# Designing a minibinder against a bacterial oxoglutarate dehydrogenase inhibitor

Target, the oxoglutarate dehydrogenase inhibitor: MSDNNGTPEPQVETTSVFRADLLKEMESSTGTAPASTGAENLPAGSALLVVKRGPNAGARFLLDQPTTTAGRHPESDIFLDDVTVSRRHAEFRINEGEFEVVDVGSLNGTYVNREPRNAQVMQTGDEIQIGKFRLVFLAGPAE

Starting binder, 67 residues: GPNYSEEEYAEIKAFLFGIFKYYLESDDEEDKEFYALMAKINAEKLELSDEFVKETYDLAVEFVKNQ

Backbone model:
């Protein structure tokens, strides 16, 4: 509720919680329109990962470097602090305009759209599961 | 075959326990199916005995009941 759920946030959310349906409302903040996720406002060649479920639900991570690390290690670029996440779990890589998630030897595995993957080129709307964290990938404008 | 150290088994157990806990806590059938899939795949990948898996599941059940 716009008047009750924390002024800028949708329903029943902790800080910056983003579910898949809310990802499409991100950045619009004006009507939660499904067609506006804020990814269209990103710099060309970048992308967003948005946490849908987990302790950091709603957190956003910009993918704009050749490699972005994800894991439970405090120095991870994407810090996912839960026992179900390996210290060094996965990497998100940009190569020639493609975004790829690569599992780097995690104990629980990395899943894309409910399928275990060692590596996967991602498309907008793909759900990446790392331990209990579910992330949604949103590609920005092509270069 | 898995010949994990005590420390490795403790870590594996903690990971699996976490998955089972989230399975038991979820009210969403899609999420429950996914956590069950994760547990199955991890148990197969790590070659865990049925006894170890069941023991870990029972601990998670007990934990959730006593919350």
């Amino acid at each position: 509720m716009s008047d009750n759920n924390g002024t800028p946030e949708p329903q029943v959310e902790t800080t910056s919680v983003f579910r898949a349906d809310l990802l499409k409302e991100m950045e619009s903040s004006t009507g939660t329109a499904p067609a506006s996720t804020g990814a269209e406002n990103l710099p060309a060649g970048s992308a967003l990962l948005v946490v849908k479920r987990g302790p950091n639900a709603g957190a956003r991570f910009l993918l704009d470097q050749p490699t972005t690390t994800a894991g439970r290690h405090p120095e991870s670029d994407i810090f996912l602090d839960d026992v179900t996440v390996s210290r060094r779990h996965a990497e998100f890589r940009i190569n020639e305009g493609e975004f790829e998630v690569v599992d780097v030897g995690s104990l629980n595995g990395t899943y894309v759209n409910r399928e275990p993957r060692n590596a996967q080129v991602m498309q907008t709307g793909d759900e990446i599961q790392i331990g209990k964290f579910r992330l949604v990938f949103l590609a920005g404008p092509a270069e | 075959g898995p010949n994990y150290s005590e420390e490795e088994y403790a870590e594996i157990k903690a990971f699996l326990f976490g998955i089972f806990k989230y399975y038991l806590e979820s009210d969403d059938e899609e999420d429950k199916e996914f956590y069950a899939l994760m547990a199955k795949i991890n148990a197969e990948k790590l070659e865990l005995s049925d006894e170890f898996v069941k023991e870990t599941y029972d601990l998670a059940v007990e934990f959730v009941k006593n919350q």

The site on the target consists mostly of loops, which carry Arg53, Asp82, Val83, Thr84, Leu107, Asn108, Gly109, Tyr111, Arg114, Pro116, Gly131 and Lys132, while Gln129 and Arg134 lie in strands. The binder meets it with helices 1 and 2 and the loop between them.

All structures and binding effects here are computed by a model, not measured. Every substitution is in the binder, and each variant is built on and compared with the baseline, the best design so far.

## M38R

Q: Met38, in helix 2, packs against the target's Tyr111 and Gly131. What does arginine do here?

A: Predicted binding is greatly reduced, and no reliable complex emerges. A charged group probably suits this snug, uncharged patch poorly.

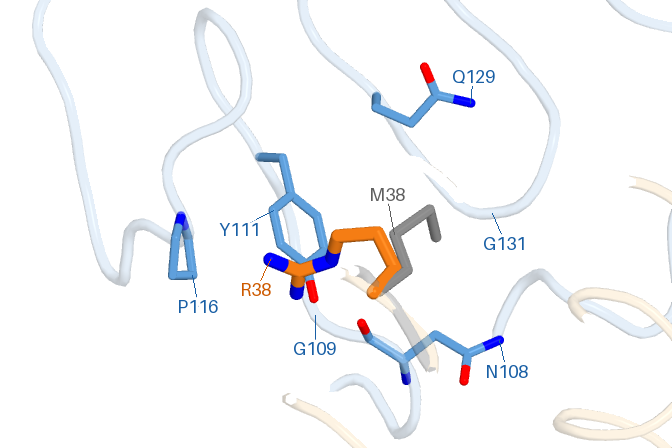
M38R overlaid on the baseline pose near target Tyr111 and Gly131, with the old side chain gray, the new one orange and target residues blue. These views use one predicted model apiece and draw its polar contacts as dashes; the discussion ignores those that don't recur across predictions.

## Y22R

Q: Tyr22, in helix 1, hydrogen-bonds to the target's Asp82 and Lys132 and rests against both and Thr84. How does arginine compare?

A: Computed binding goes down sharply, leaving the pose uncertain. Arginine could pair with Asp82, but it likely misses the ring's packing and may repel Lys132.

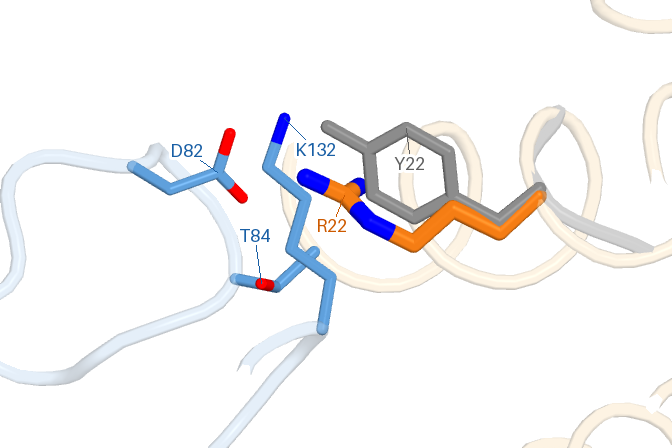
Y22R overlaid on the baseline pose near target Asp82, Thr84 and Lys132.

## F34K

Q: Phe34, in helix 2, lies against the target's Tyr111, Arg114 and Gln129. What happens with lysine?

A: This variant is far inferior by the score and has no dependable placement. Trading a nonpolar ring for a positive charge beside Arg114 is the likely problem.

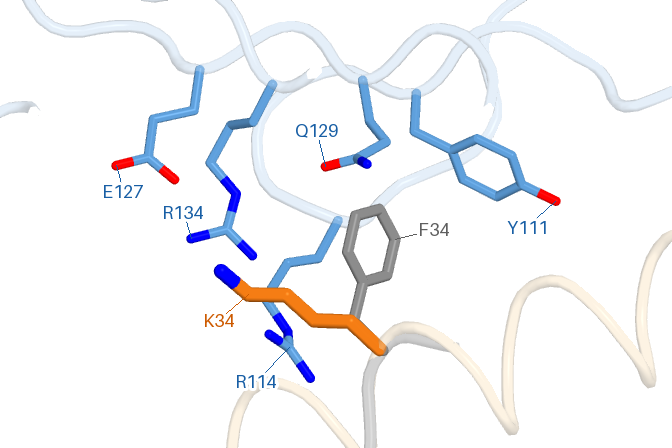
F34K overlaid on the baseline pose near target Tyr111, Arg114 and Gln129.

## N42S

Q: Asn42, in helix 2, packs on the target's Asn108 and hydrogen-bonds to its side chain and backbone. What does serine change?

A: Predicted binding is essentially unchanged, and the baseline stays. Ser42 bonds to the target's Asn108 and Leu107 backbone, suggesting that another small polar residue can do this job.

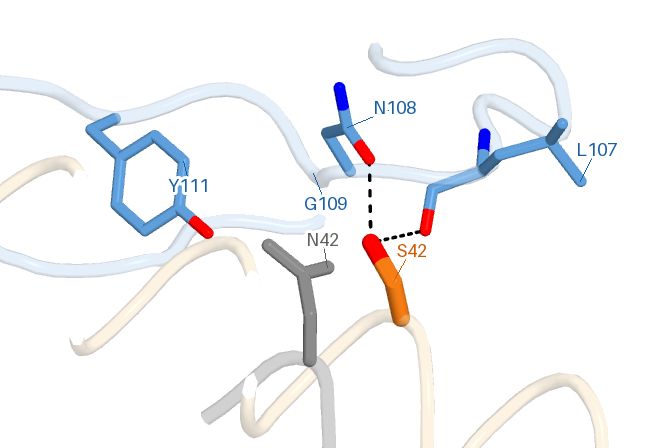
N42S beside target Leu107 and Asn108.

## F34R and M38L

Q: The binder's Phe34 and Met38 share the target's Tyr111, with Phe34 also touching Arg114 and Gln129, and Met38 touching Gly131. How do arginine at 34 and leucine at 38 fare?

A: The pair is predicted to diminish binding, and the model cannot place the binder with confidence. Positive charge near Arg114 or leucine's branched shape could be responsible.

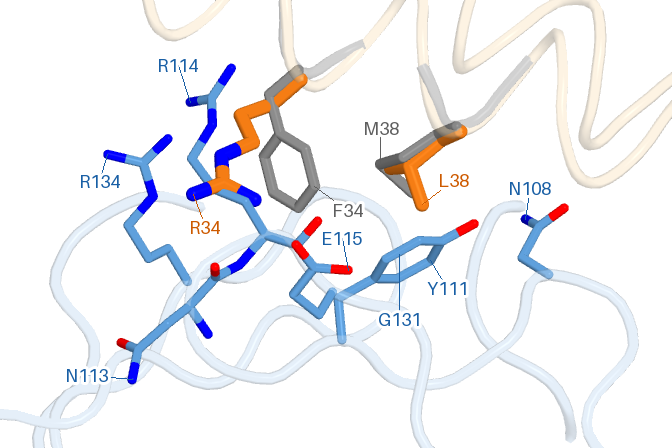
F34R and M38L overlaid on the baseline pose near target Tyr111, Arg114 and Gly131.

## F34I and K45P

Q: In helix 2, Phe34 covers the target's Tyr111, Arg114 and Gln129, while Lys45 grazes its Ser106, Leu107 and Gly109. What follows from isoleucine at 34 and proline at 45?

A: Computed binding falls steeply, with no trustworthy pose. Proline may disrupt the helix and isoleucine may lack reach, but their effects cannot be separated.

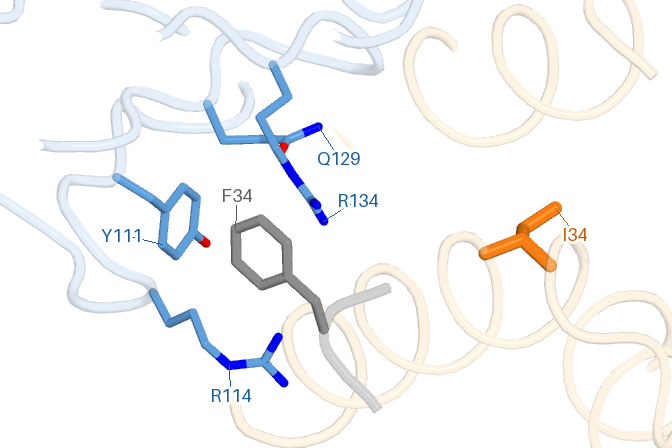
F34I overlaid on the baseline pose near target Tyr111, Arg114 and Gln129.

## Y22H and I41F

Q: Tyr22 bonds to the target's Asp82 and Lys132, and Ile41, in helix 2, packs on its Tyr111 and Pro116. What do histidine at 22 and phenylalanine at 41 do?

A: Predicted binding holds about level, so neither is adopted. His22 keeps the Asp82 bond and Lys132 packing, and Phe41 keeps isoleucine's partners, though binder Ile12 and Ile19 lose their contacts. A polar ring and a nonpolar ring seem to be workable stand-ins, unless their effects cancel.

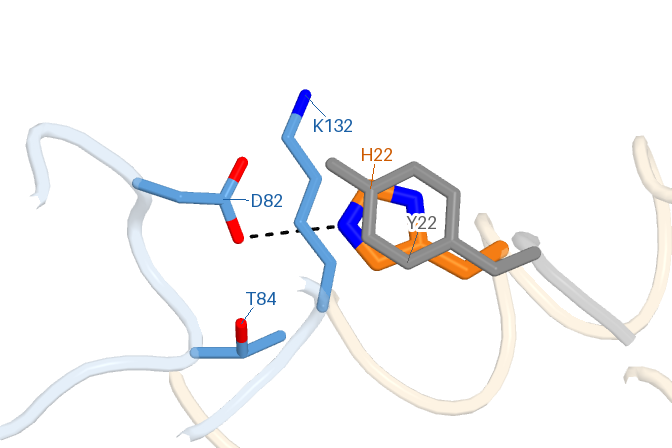
Y22H beside target Asp82, Thr84 and Lys132.

## Y22Q and M38S

Q: Tyr22 sits against the target's Asp82, Thr84 and Lys132, and Met38 against its Tyr111 and Gly131. What results from glutamine at 22 and serine at 38?

A: The variant ranks far below the baseline by the score, and its pose is unresolved. Both substitutions remove packing surface, so either may contribute.

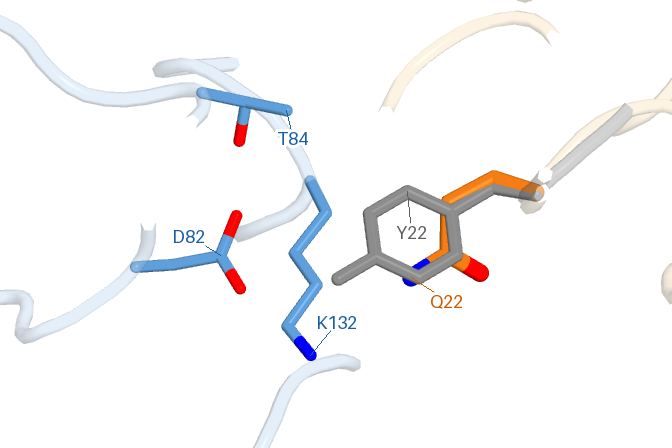
Y22Q overlaid on the baseline pose near target Asp82, Thr84 and Lys132.

## F34M

Q: Phe34 presses on the target's Tyr111, Arg114 and Gln129. How does methionine do in its place?

A: Predicted binding is greatly improved, and F34M enters the baseline. Met34 keeps the same partners, while binder Glu30 gains a salt bridge to target Arg134 and binder Leu37 packs on target Tyr111. A flexible, unbranched, uncharged chain may let helix 2 settle more closely.

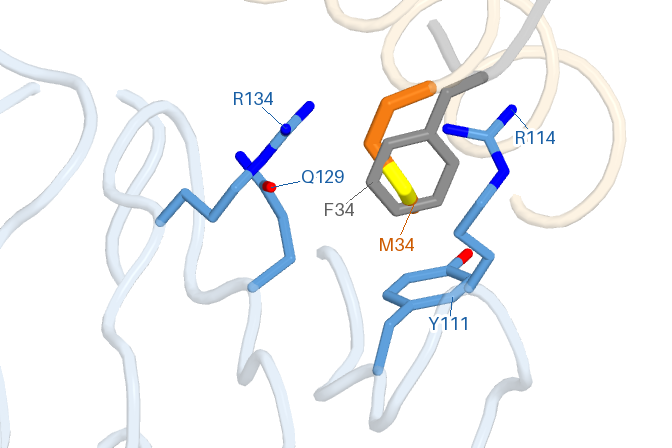
F34M beside target Tyr111, Arg114, Gln129 and Arg134.

## Y22E and L37D

Q: Tyr22 now hydrogen-bonds to the target's Asp82 and packs there and on Thr84 and Lys132, while Leu37, in helix 2, rests on its Tyr111. What do glutamate at 22 and aspartate at 37 bring?

A: Computed binding goes down heavily, and the pose shifts. Glu22 forms a salt bridge with target Lys132 and Asp37 bonds to target Tyr111, but the Asp82 bond and binder Glu30's bridge to target Arg134 disappear. The new polar contacts apparently do not repay these losses.

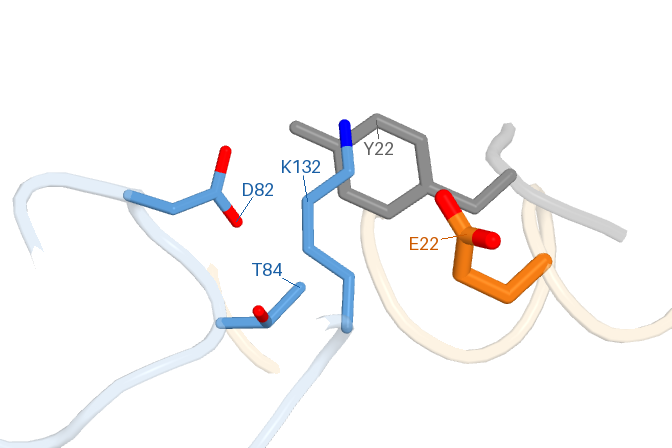
Y22E beside target Asp82, Thr84 and Lys132.

## G18N and M38L

Q: Gly18, in helix 1, only brushes the target's Val83 and Thr84, whereas Met38 packs on its Tyr111 and Gly131. What about asparagine at 18 and leucine at 38?

A: Predicted binding is much reduced, and no convincing complex forms. Asparagine may crowd the target loop, or leucine may fit less well than methionine.

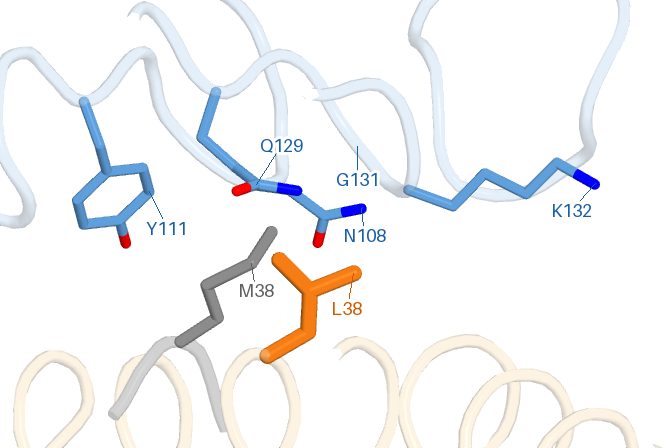
M38L beside target Tyr111, Gln129 and Gly131.

## E30M and E33Y

Q: In helix 2, Glu30 has a salt bridge to the target's Arg134 and a backbone hydrogen bond with its Arg114, which also pairs with binder Glu33. How do methionine at 30 and tyrosine at 33 compare?

A: They are predicted to diminish binding substantially. In a shifted pose, Met30 packs on both arginines and Tyr33 on Arg114. Packing seems a poor replacement for charge pairing here, although neither substitution is tested alone.

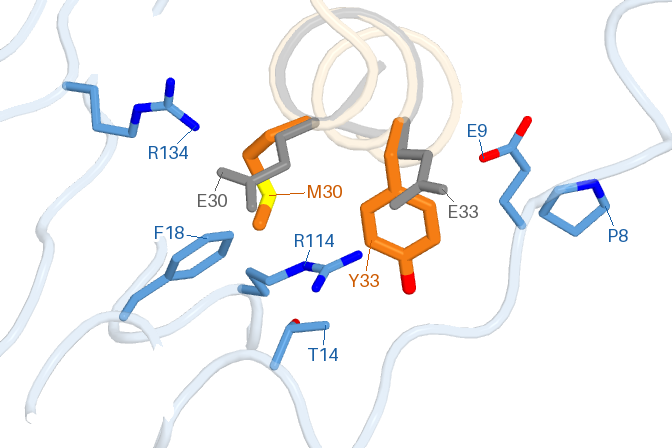
E30M and E33Y near target Arg114 and Arg134, with the old binder overlaid on the new pose.

## E11D and F15M

Q: In helix 1, Glu11 skims the target's Leu107, and Phe15 spreads over its Val83, Thr84, Val85, Ser86, Leu107 and Asn108. What is the effect of aspartate at 11 and methionine at 15?

A: The pair is predicted to boost binding strongly, and both join F34M in the baseline. Asp11 still only skims Leu107, Met15 packs on just Leu107 and Asn108, and binder Ile19 and Leu37 lose their contacts. This thinner interface does not explain the gain, and neither substitution can be credited alone.

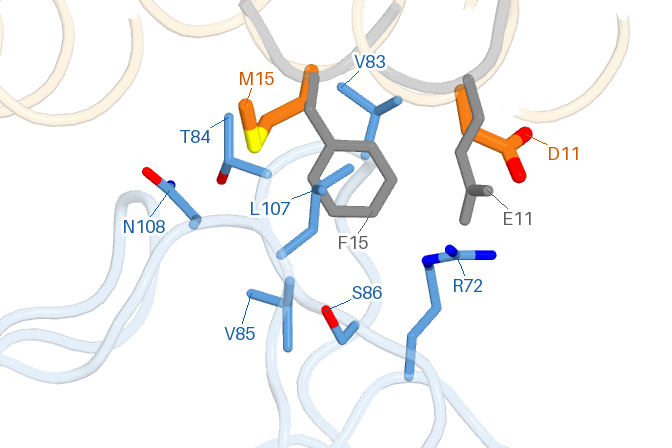
F15M and E11D near target Val83, Ser86, Leu107 and Asn108.

## D31Y

Q: Asp31, in helix 2, forms a salt bridge with the target's Arg134. What does tyrosine do there?

A: Computed binding drops a long way. The pose shifts, with Tyr31 packing on the target's Arg53 and Arg134 and hydrogen-bonding to the latter. Despite added contacts elsewhere, this basic patch appears to prefer a compact negative charge.

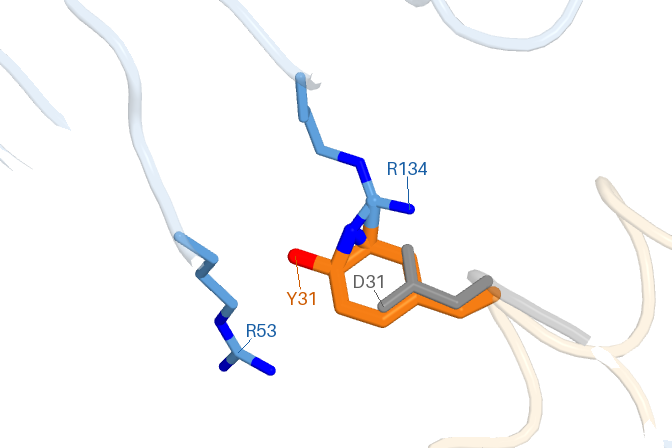
D31Y near target Arg53 and Arg134, with the old binder overlaid on the new pose.

## I41H

Q: Ile41 lies on the target's Tyr111 and Pro116. How does histidine fare?

A: It is inferior by the score. His41 keeps both partners and binder Leu37 regains target Tyr111, so lost contacts are not the explanation. Since phenylalanine was tolerated alongside Y22H, polarity is a likelier cause than ring shape.

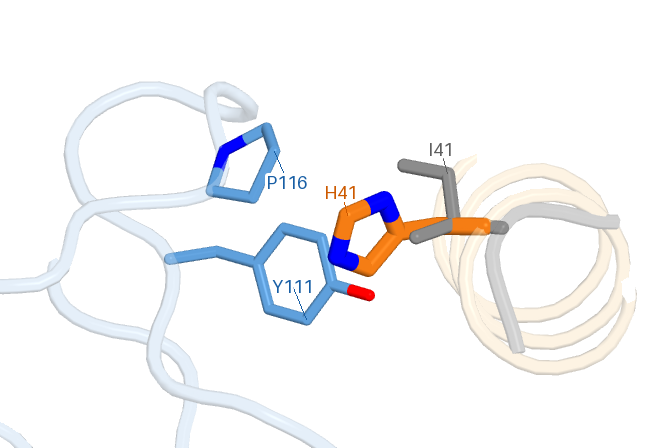
I41H beside target Tyr111 and Pro116.

## N42Y

Q: Asn42 hydrogen-bonds to the target's Asn108 and packs against it. What changes with tyrosine?

A: Predicted binding is reduced. Tyr42 packs on the target's Leu107 and Asn108 without the hydrogen bond, and helix 1 contacts rearrange. Given serine's neutral result, a small hydrogen-bonding residue probably fits better than a bulky one.

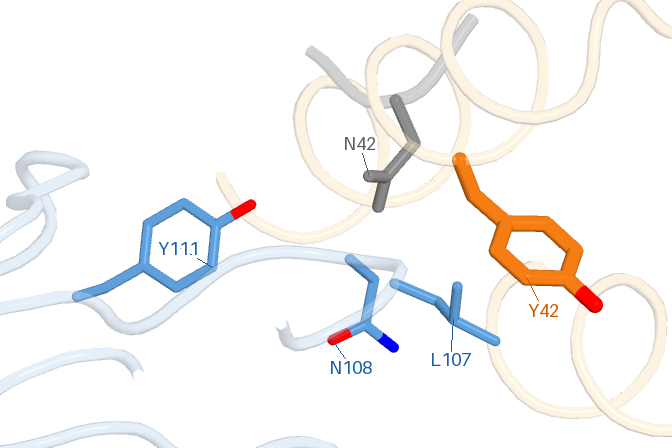
N42Y beside target Leu107 and Asn108.

## Y22R and Y35W

Q: Tyr22 bonds to the target's Asp82 and touches its Thr84 and Lys132, and Tyr35, in helix 2, also leans on that lysine. What comes of arginine at 22 and tryptophan at 35?

A: Computed binding goes down markedly, with no secure pose. Y22R alone did likewise in the starting design and may suffice to explain this, leaving tryptophan's effect unknown.

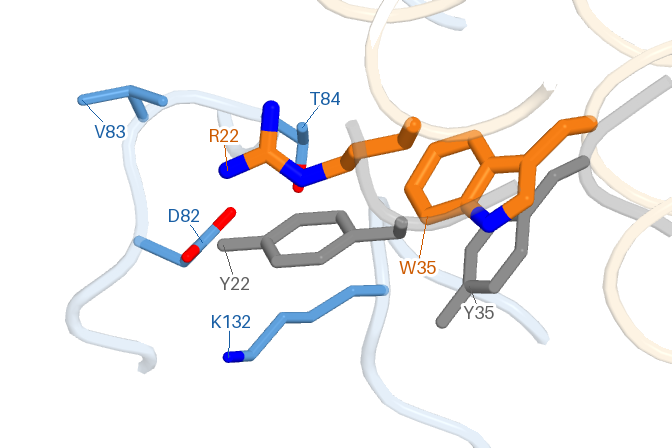
Y22R and Y35W near target Asp82, Thr84 and Lys132.

## G18R and Y22F

Q: Gly18 lightly touches the target's Val83 and Thr84, and Tyr22 hydrogen-bonds to its Asp82. How do arginine at 18 and phenylalanine at 22 perform?

A: Predicted binding is severely reduced, and the binder's placement is in doubt. Phenylalanine lacks the hydroxyl that bonds to Asp82, and arginine adds bulk near the target loop. Either could account for the drop.

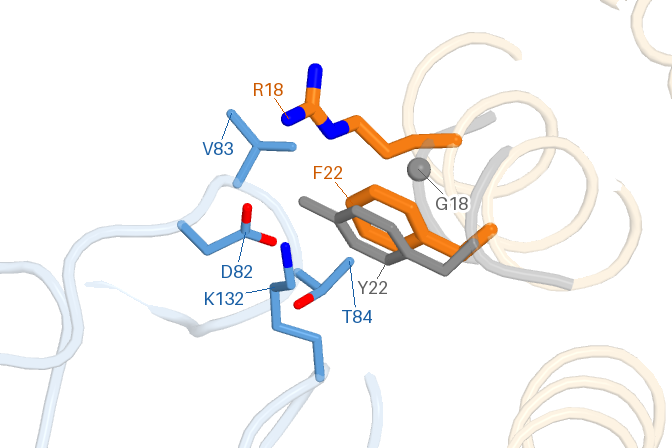
Y22F and G18R near target Asp82, Val83, Thr84 and Lys132.

## The resulting design

The best design overall carries E11D, F15M and F34M. It is far superior to the start by the score, and its interface is predicted with confidence.

Final binder: GPNYSEEEYADIKAMLFGIFKYYLESDDEEDKEMYALMAKINAEKLELSDEFVKETYDLAVEFVKNQ

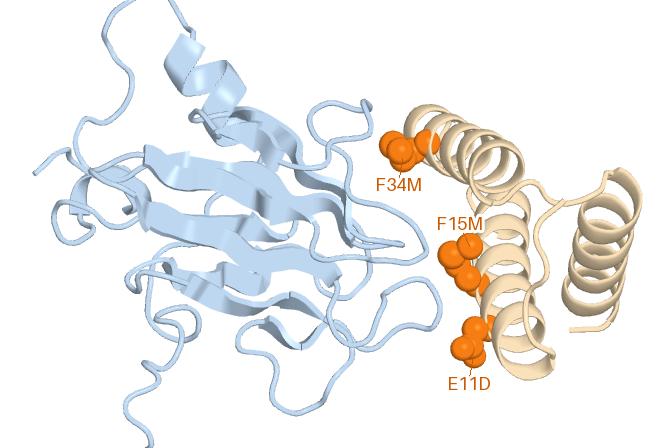
The whole final complex, with the target pale blue, the binder pale orange and side chains that differ from the start as orange spheres.

## What this target wants from a binder

Around the target's Tyr111, the predictions favor nonpolar side chains on helix 2: methionine at 34, methionine at 38 toward Gly131, and isoleucine, or possibly phenylalanine, at 41 toward Pro116. They disfavor positive charge at 34 or 38 and histidine at 41.

Facing the target's Arg53, Arg114 and Arg134, the modelled interface uses the binder's Asp28, Glu30, Asp31 and Glu33. Replacing Asp31, or Glu30 and Glu33 together, with larger neutral residues lowers predicted binding.

At binder position 22, the predictions favor a ring that can hydrogen-bond to target Asp82, meaning tyrosine or perhaps histidine, and disfavor arginine. At 42 they favor a small polar partner for target Asn108, asparagine or serine, over tyrosine.

The target's Leu107 is covered by the binder's nonpolar Ile12, Met15 and Leu46, with Met15 favored only as a pair with Asp11. Side chains at binder position 18 and proline at 45 appear only in double variants with poor predicted binding, so avoiding them is a precaution.